# Antibody variants against 2,4-dihydroxyhept-2-ene-1,7-dioic acid aldolase

Target aldolase, from Gammaproteobacteria: MNHHVTTQIQTPDGSKYLRHLCKHFNHKVQAEWDDQQGRVFFDMGTCAFHATESMLTIECQAASDEALEVVKDIVKSHFDRFARREAVELTWGTTG

Starting Fv, with heavy (HC) and light (LC) chains each numbered sequentially: VH: EVQLVQSGAEVKKPGESLKISCKGSGYTFTNHAIGWVRQMPGKGLEWMGMIATKGLPTYYSEKFKVQVTISADKSISTAYLQWSSLKASDTAMYYCARANFSLRHKMDYWGQGTLVTVSS VL: DIVMTQTPLSLSVTPGQPASISCRSSQSVLFGNVYNYLHWYLQKPGQSPQLLIYEASNRASGVPDRFSGSGSGTDFTLKISRVEAEDVGVYYCMQTRYLPYTFGQGTKVEIK

Structure prediction before any mutation:
């Protein structure tokens, strides 16, 4: 897959977010995770997560720009919902 | 113990269809992906594609995307590799392998291989 | 696609001597500045491939400690501290950071 995007989120809670997201998605699609990393296999692409003590890195891949936008939207909508209490929002790195 | 058992060797003619299988046992099939690898006679390993066995999305190397179909039947823990019309250049050994979730999708267990011979 | 380049492509080693195989990727396979999505496999004559090293440096279960992996990002090395007859075969590196996953060309190791 030659279309991809990466973003980083400054947060001490990166491990919590990636585990929550991966566990949620694993109800319908294949996901893998531990305390520091995860990967989710959607129909239209994939998304990978890595957490350190201060940073969450998210990288999505797809076969087309259209498919990549779908993956980005799914991940953003779920992340923002899970991070609502901490006032943390995912912004995709088209600017960064 | 984790095992991947592939269907037996095939001798085919150009133009014929073929579906070979890879049955996983000793683990929860839907917890890991199954990848397919081609090895042409005397050549190295080529990753063909894989199927994530829970939602059944497939991912192909571009070279193989229109050449083969990868599928799975979760109810019998089996993945498949299928050609609609074989060519002589499809003569090769075909391996399935489990892509382990917890370990960055390394292929940790491999099937015994299925030799496909296509001759005119 | 990420190209994985192995050197040498063939290696003839006296029993008990060390061997070293290099693998270079056309793009970094390091994710999150921590995880190298790089694995090493051995295919012994007449056998299926078997996992030796995962994530650049971790030995798979049952693999002797004479096998070690090192490197990060784009440059990786597999070392065999003392080659034994059972180590004969073709060694492959493989990356799993970006789909499609890709193998190196293979390095054939023989005993002379």

All structures and outcomes here are computed predictions that have not been checked by measurement.

## Variant 1

What follows from R to G at HC position 104 and G to S at LC position 32? The arginine forms a salt bridge with target D34 and touches target Q37; the glycine's backbone hydrogen-bonds to target H50.

Prediction: The variant ranks better and becomes the current lead. The salt bridge disappears, but LC S32 contacts and hydrogen-bonds to target H50 and T57. Its small hydroxyl side chain may suit these polar neighbors, though either edit could be responsible.

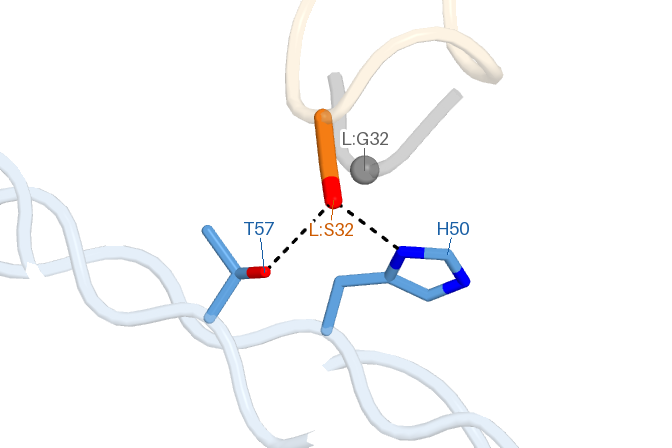
G to S at LC position 32, with the old residue gray, the new orange, and target H50 and T57 blue. Each close-up shows one of several predicted models, with close polar atoms joined by dashes; the text goes by what most predictions agree on, which may be fewer bonds.

## Variant 2

How do Y to D at HC position 59 and Y to N at LC position 35 fare? HC Y59 lies against target M1, F41 and T46 and hydrogen-bonds to target F42's backbone. LC Y35 touches target Q37 and H50.

Prediction: This pair ranks far worse. The model cannot place the antibody reliably, so the new contacts are unknown. Losing two aromatic surfaces is a plausible cause.

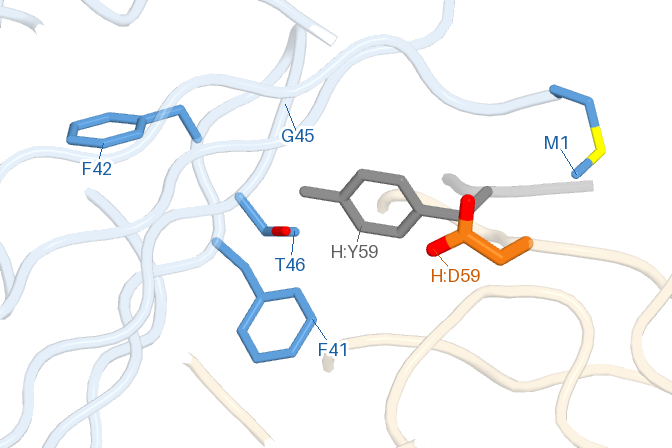
Y to D at HC position 59, near target M1, F41 and T46.

## Variant 3

What about Y to A at LC position 101, where tyrosine hydrogen-bonds to target R39?

Prediction: The edit is expected to reduce affinity. Alanine makes no lasting contact, and LC Y37 also loses touch with target R39, suggesting that LC Y101 helps position that arginine.

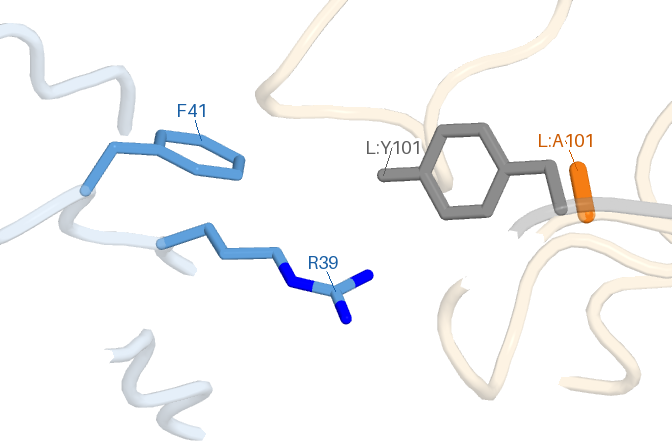
Y to A at LC position 101, near target R39 and F41.

## Variant 4

HC A33 has no consistent target partner. What does A to P at that position do?

Prediction: The calculation favors it, and it joins the current lead. Proline meets target Q30 and F41, and HC A52 also reaches F41. The rigid ring probably supplies useful nonpolar surface.

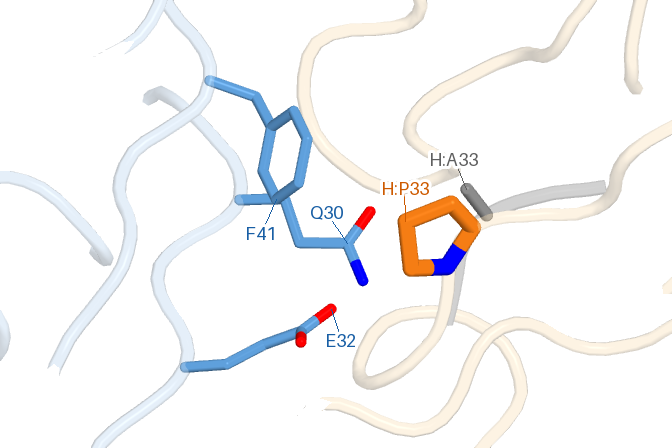
A to P at HC position 33, near target Q30, E32 and F41.

## Variant 5

What happens with F to N at HC position 101 and T to Q at LC position 96? The phenylalanine touches target E32 and R39, its backbone hydrogen-bonding to E32. The threonine's backbone bonds to target R39.

Prediction: Binding is predicted to be far worse. These contacts persist and asparagine adds target F41, so the contacts do not explain the drop.

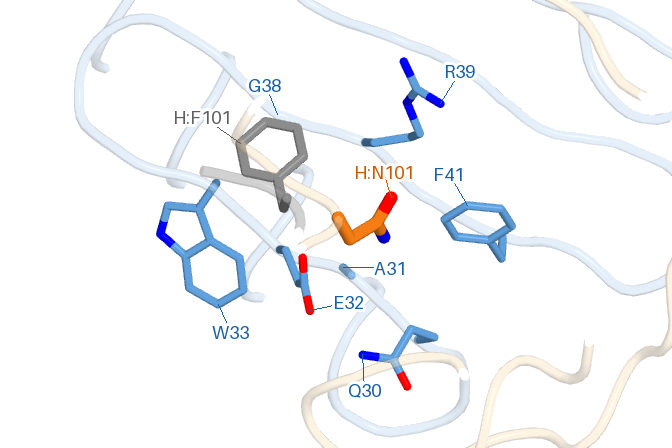
F to N at HC position 101, near target E32, R39 and F41.

## Variant 6

How do T to Y at HC position 53 and Y to Q at LC position 37 compare with the current lead? HC T53 hydrogen-bonds through its backbone to target Q30, while LC Y37 bonds to target Q37.

Prediction: They are strongly disfavored by the calculation. Both new residues only graze the target, so the two lost hydrogen bonds may contribute.

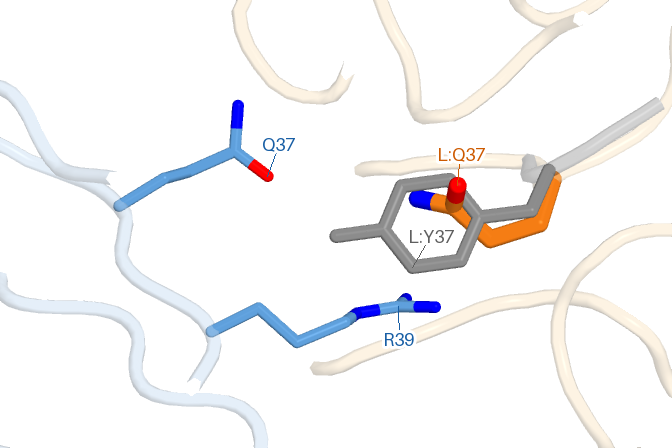
Y to Q at LC position 37, near target Q37 and R39.

## Variant 7

LC R97 forms a salt bridge with target E59 and a backbone hydrogen bond to target Q61. What does R to K at this position do?

Prediction: The ranking is about the same, and the current lead stays. Lysine keeps both interactions, so either positive side chain appears to serve here.

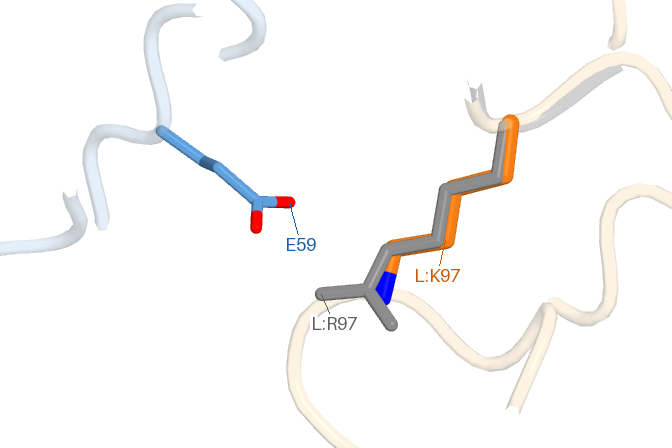
R to K at LC position 97, beside target E59.

## Variant 8

What about T to W at LC position 96 and L to H at LC position 99? The threonine's backbone hydrogen-bonds to target R39. The leucine rests against target M1 and makes backbone bonds to target M1 and Q61.

Prediction: The variant ranks worse. Tryptophan only brushes target R39, and histidine keeps target Q61 but loses M1. The bulkier rings may pull the loop's backbone out of position.

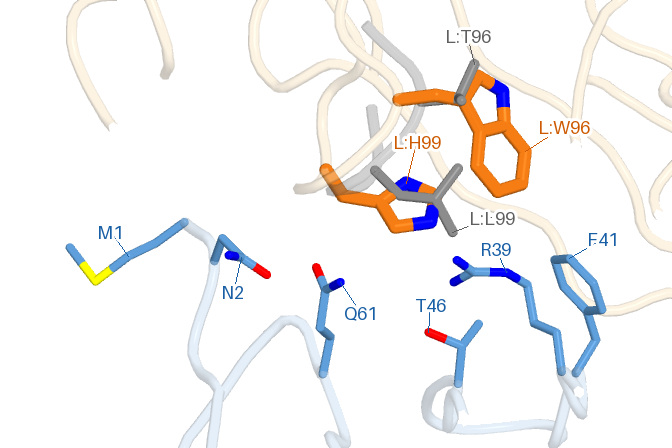
T to W at LC position 96 and L to H at LC position 99, near target M1, R39 and Q61.

## Variant 9

What follows from K to A at HC position 106 and R to H at LC position 97? The lysine has no regular target partner; the arginine pairs with target E59 and bonds through its backbone to target Q61.

Prediction: The pair is expected to enhance affinity, and both edits enter the current lead. Histidine hydrogen-bonds to target E59 and keeps the backbone bond, while alanine stays out of contact. HC F101 gains target D34 and HC H105 bonds to target E32, although HC P33 loses its contacts. The heavy-chain loop may settle differently, but neither edit can be credited alone.

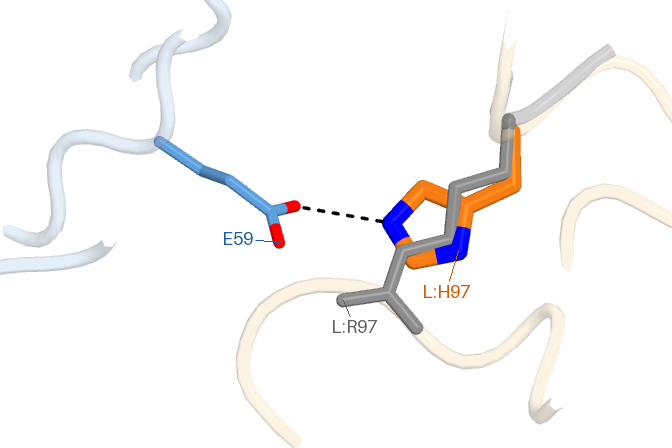
R to H at LC position 97, beside target E59.

## Variant 10

How do F to W at HC position 101 and Y to L at LC position 35 fare? The phenylalanine now spans target E32, W33, D34, Q37, G38 and R39; the tyrosine touches target Q37 and H50.

Prediction: They rank far worse. Leucine keeps both partners, but tryptophan loses target Q37 through R39, perhaps because its larger ring fits poorly.

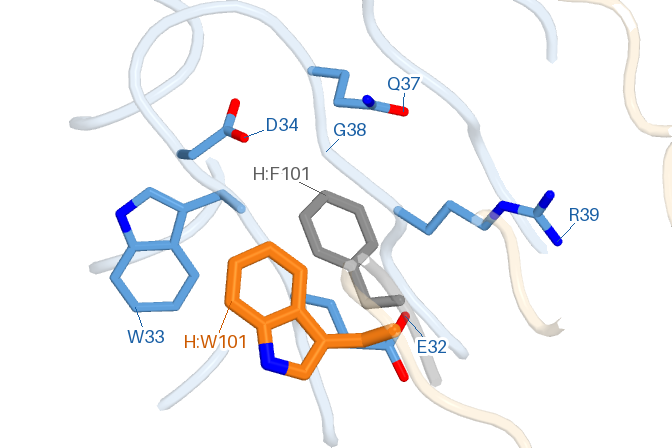
F to W at HC position 101, near target E32, W33, D34 and R39.

## Variant 11

What happens with Y to V at LC position 35 and H to K at LC position 97? The tyrosine contacts target Q37 and H50; the histidine hydrogen-bonds to target E59 and, through its backbone, Q61.

Prediction: This variant is predicted to bind worse. Valine, probably too short, scarcely reaches target Q37. Lysine keeps only the backbone bond, without the salt bridge it makes in variant 7. Either loss could matter.

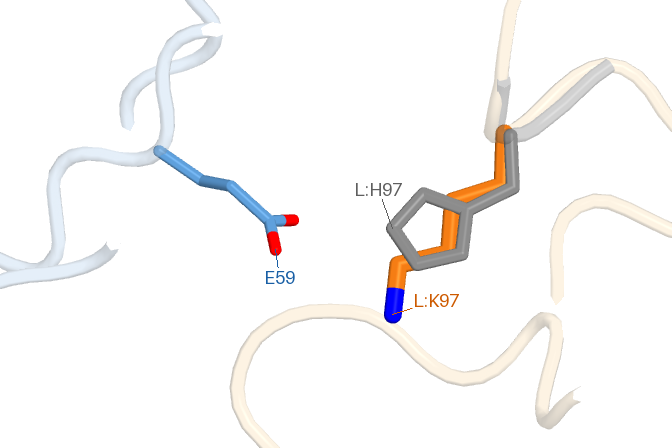
H to K at LC position 97, beside target E59.

## Variant 12

What about F to L at HC position 101 and Y to P at LC position 35? The phenylalanine covers target E32 to D34 and Q37 to R39, and the tyrosine meets target Q37 and H50.

Prediction: The calculation strongly disfavors the pair. Leucine retains only target E32 and R39, and proline only target H50. LC F31 also leaves target A48, F49 and H50, suggesting that proline reshapes its loop.

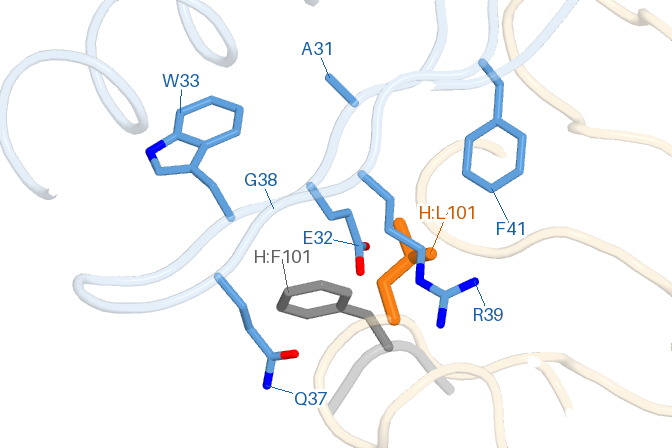
F to L at HC position 101, near target E32, W33 and R39.

## Variant 13

What if Y to P at LC position 35 comes instead with S to G at LC position 32? The tyrosine touches target Q37 and H50; the serine hydrogen-bonds to target H50 and T57.

Prediction: The variant ranks worse. Glycine holds no steady contact, and proline again keeps only target H50. The milder drop than in variant 12 hints that replacing HC F101 costs more than replacing LC S32.

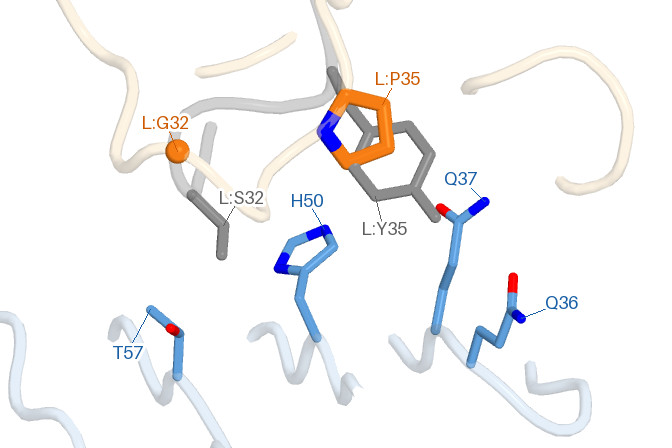
Y to P at LC position 35 and S to G at LC position 32, near target Q37, H50 and T57.

## Variant 14

How do F to I at LC position 31 and Y to N at LC position 35 fare? The phenylalanine lies across target A48, F49, H50 and E59, and the tyrosine against target Q37 and H50.

Prediction: They are expected to reduce affinity greatly. Isoleucine gains target T57 but loses A48 and F49, while asparagine hardly touches the target. Neither seems able to replace a broad ring.

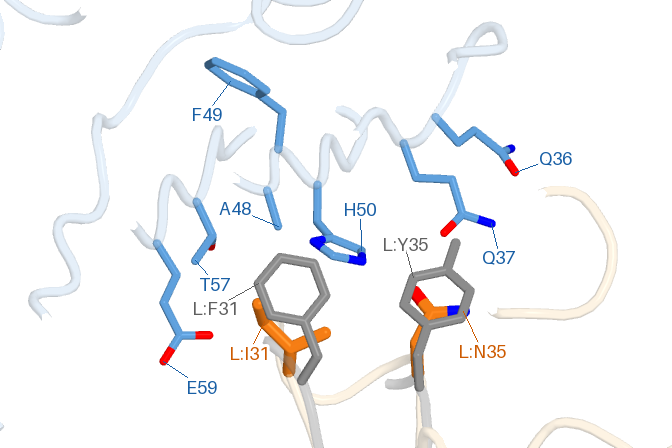
F to I at LC position 31 and Y to N at LC position 35, near target Q37, A48, F49 and H50.

## Variant 15

What follows from Y to A at HC position 59 and L to E at LC position 99? The tyrosine contacts target M1, F41 and T46 and bonds to F42's backbone. The leucine touches target M1, with backbone bonds to it and target Q61.

Prediction: This pair ranks far worse. Alanine loses all the tyrosine's contacts, while glutamate keeps the leucine's. The missing ring is a likely cause, though a charge beside the target's methionine may also hurt.

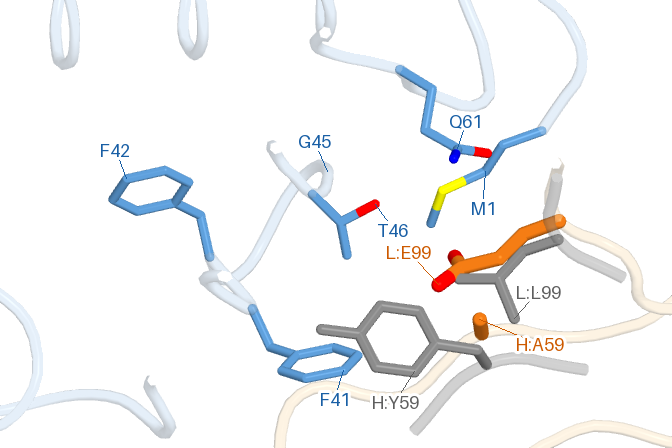
Y to A at HC position 59 and L to E at LC position 99, near target M1, F41, T46 and Q61.

## Variant 16

What does F to N at LC position 31 do, where the ring covers target A48, F49, H50 and E59?

Prediction: It is predicted to bind far worse. Asparagine hydrogen-bonds to target H50 and E59 but gives up A48 and F49, and LC S32 loses both its hydrogen bonds. New polar bonds apparently cannot make up for aromatic packing on this strand.

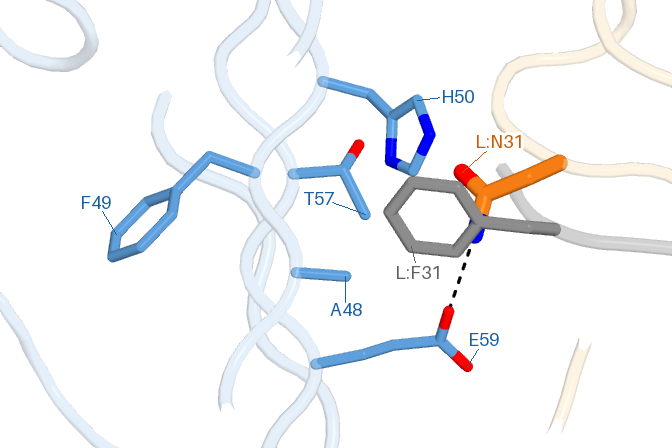
F to N at LC position 31, near target A48, F49, H50 and E59.

## What this target wants from a binder

Variant 9 is the overall best and ranks far better than the start. It carries HC P33, G104 and A106 with LC S32 and H97.

Final sequence: VH: EVQLVQSGAEVKKPGESLKISCKGSGYTFTNHPIGWVRQMPGKGLEWMGMIATKGLPTYYSEKFKVQVTISADKSISTAYLQWSSLKASDTAMYYCARANFSLGHAMDYWGQGTLVTVSS VL: DIVMTQTPLSLSVTPGQPASISCRSSQSVLFSNVYNYLHWYLQKPGQSPQLLIYEASNRASGVPDRFSGSGSGTDFTLKISRVEAEDVGVYYCMQTHYLPYTFGQGTKVEIK

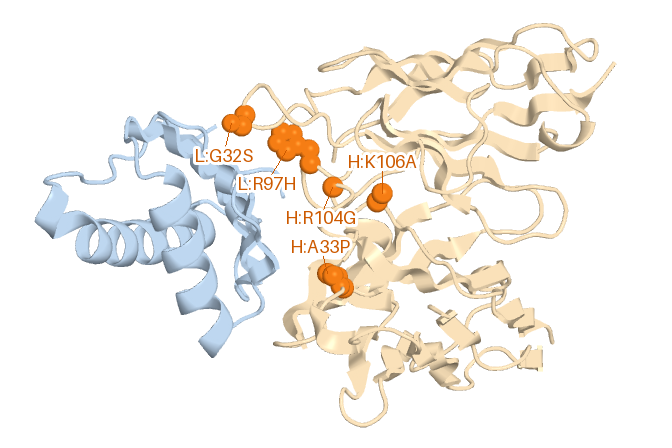
The final complex, with the target pale blue, the binder pale orange and side chains that differ from the start as orange spheres.

The predictions favor aromatic rings spread over the target's strands: LC F31 on target A48 to H50, HC F101 around target E32 and R39, HC Y59 on target F41 and T46, and LC Y35 on target Q37 and H50. The case is clearest for LC F31, since the others change only in paired edits.

Around these rings, the calculation prefers hydrogen-bonding side chains: LC Y101 for target R39 and, less certainly, LC S32 for target H50 and T57 and LC H97 for target E59. It also favors proline at HC position 33, and small residues at HC positions 104 and 106 accompany gains. Salt bridges to target D34 and E59 appear dispensable.

The predictions argue against shrinking the aromatic residues or trading them for small polar ones. Paired edits also caution against extra bulk at HC positions 53 and 101 and LC positions 96 and 99.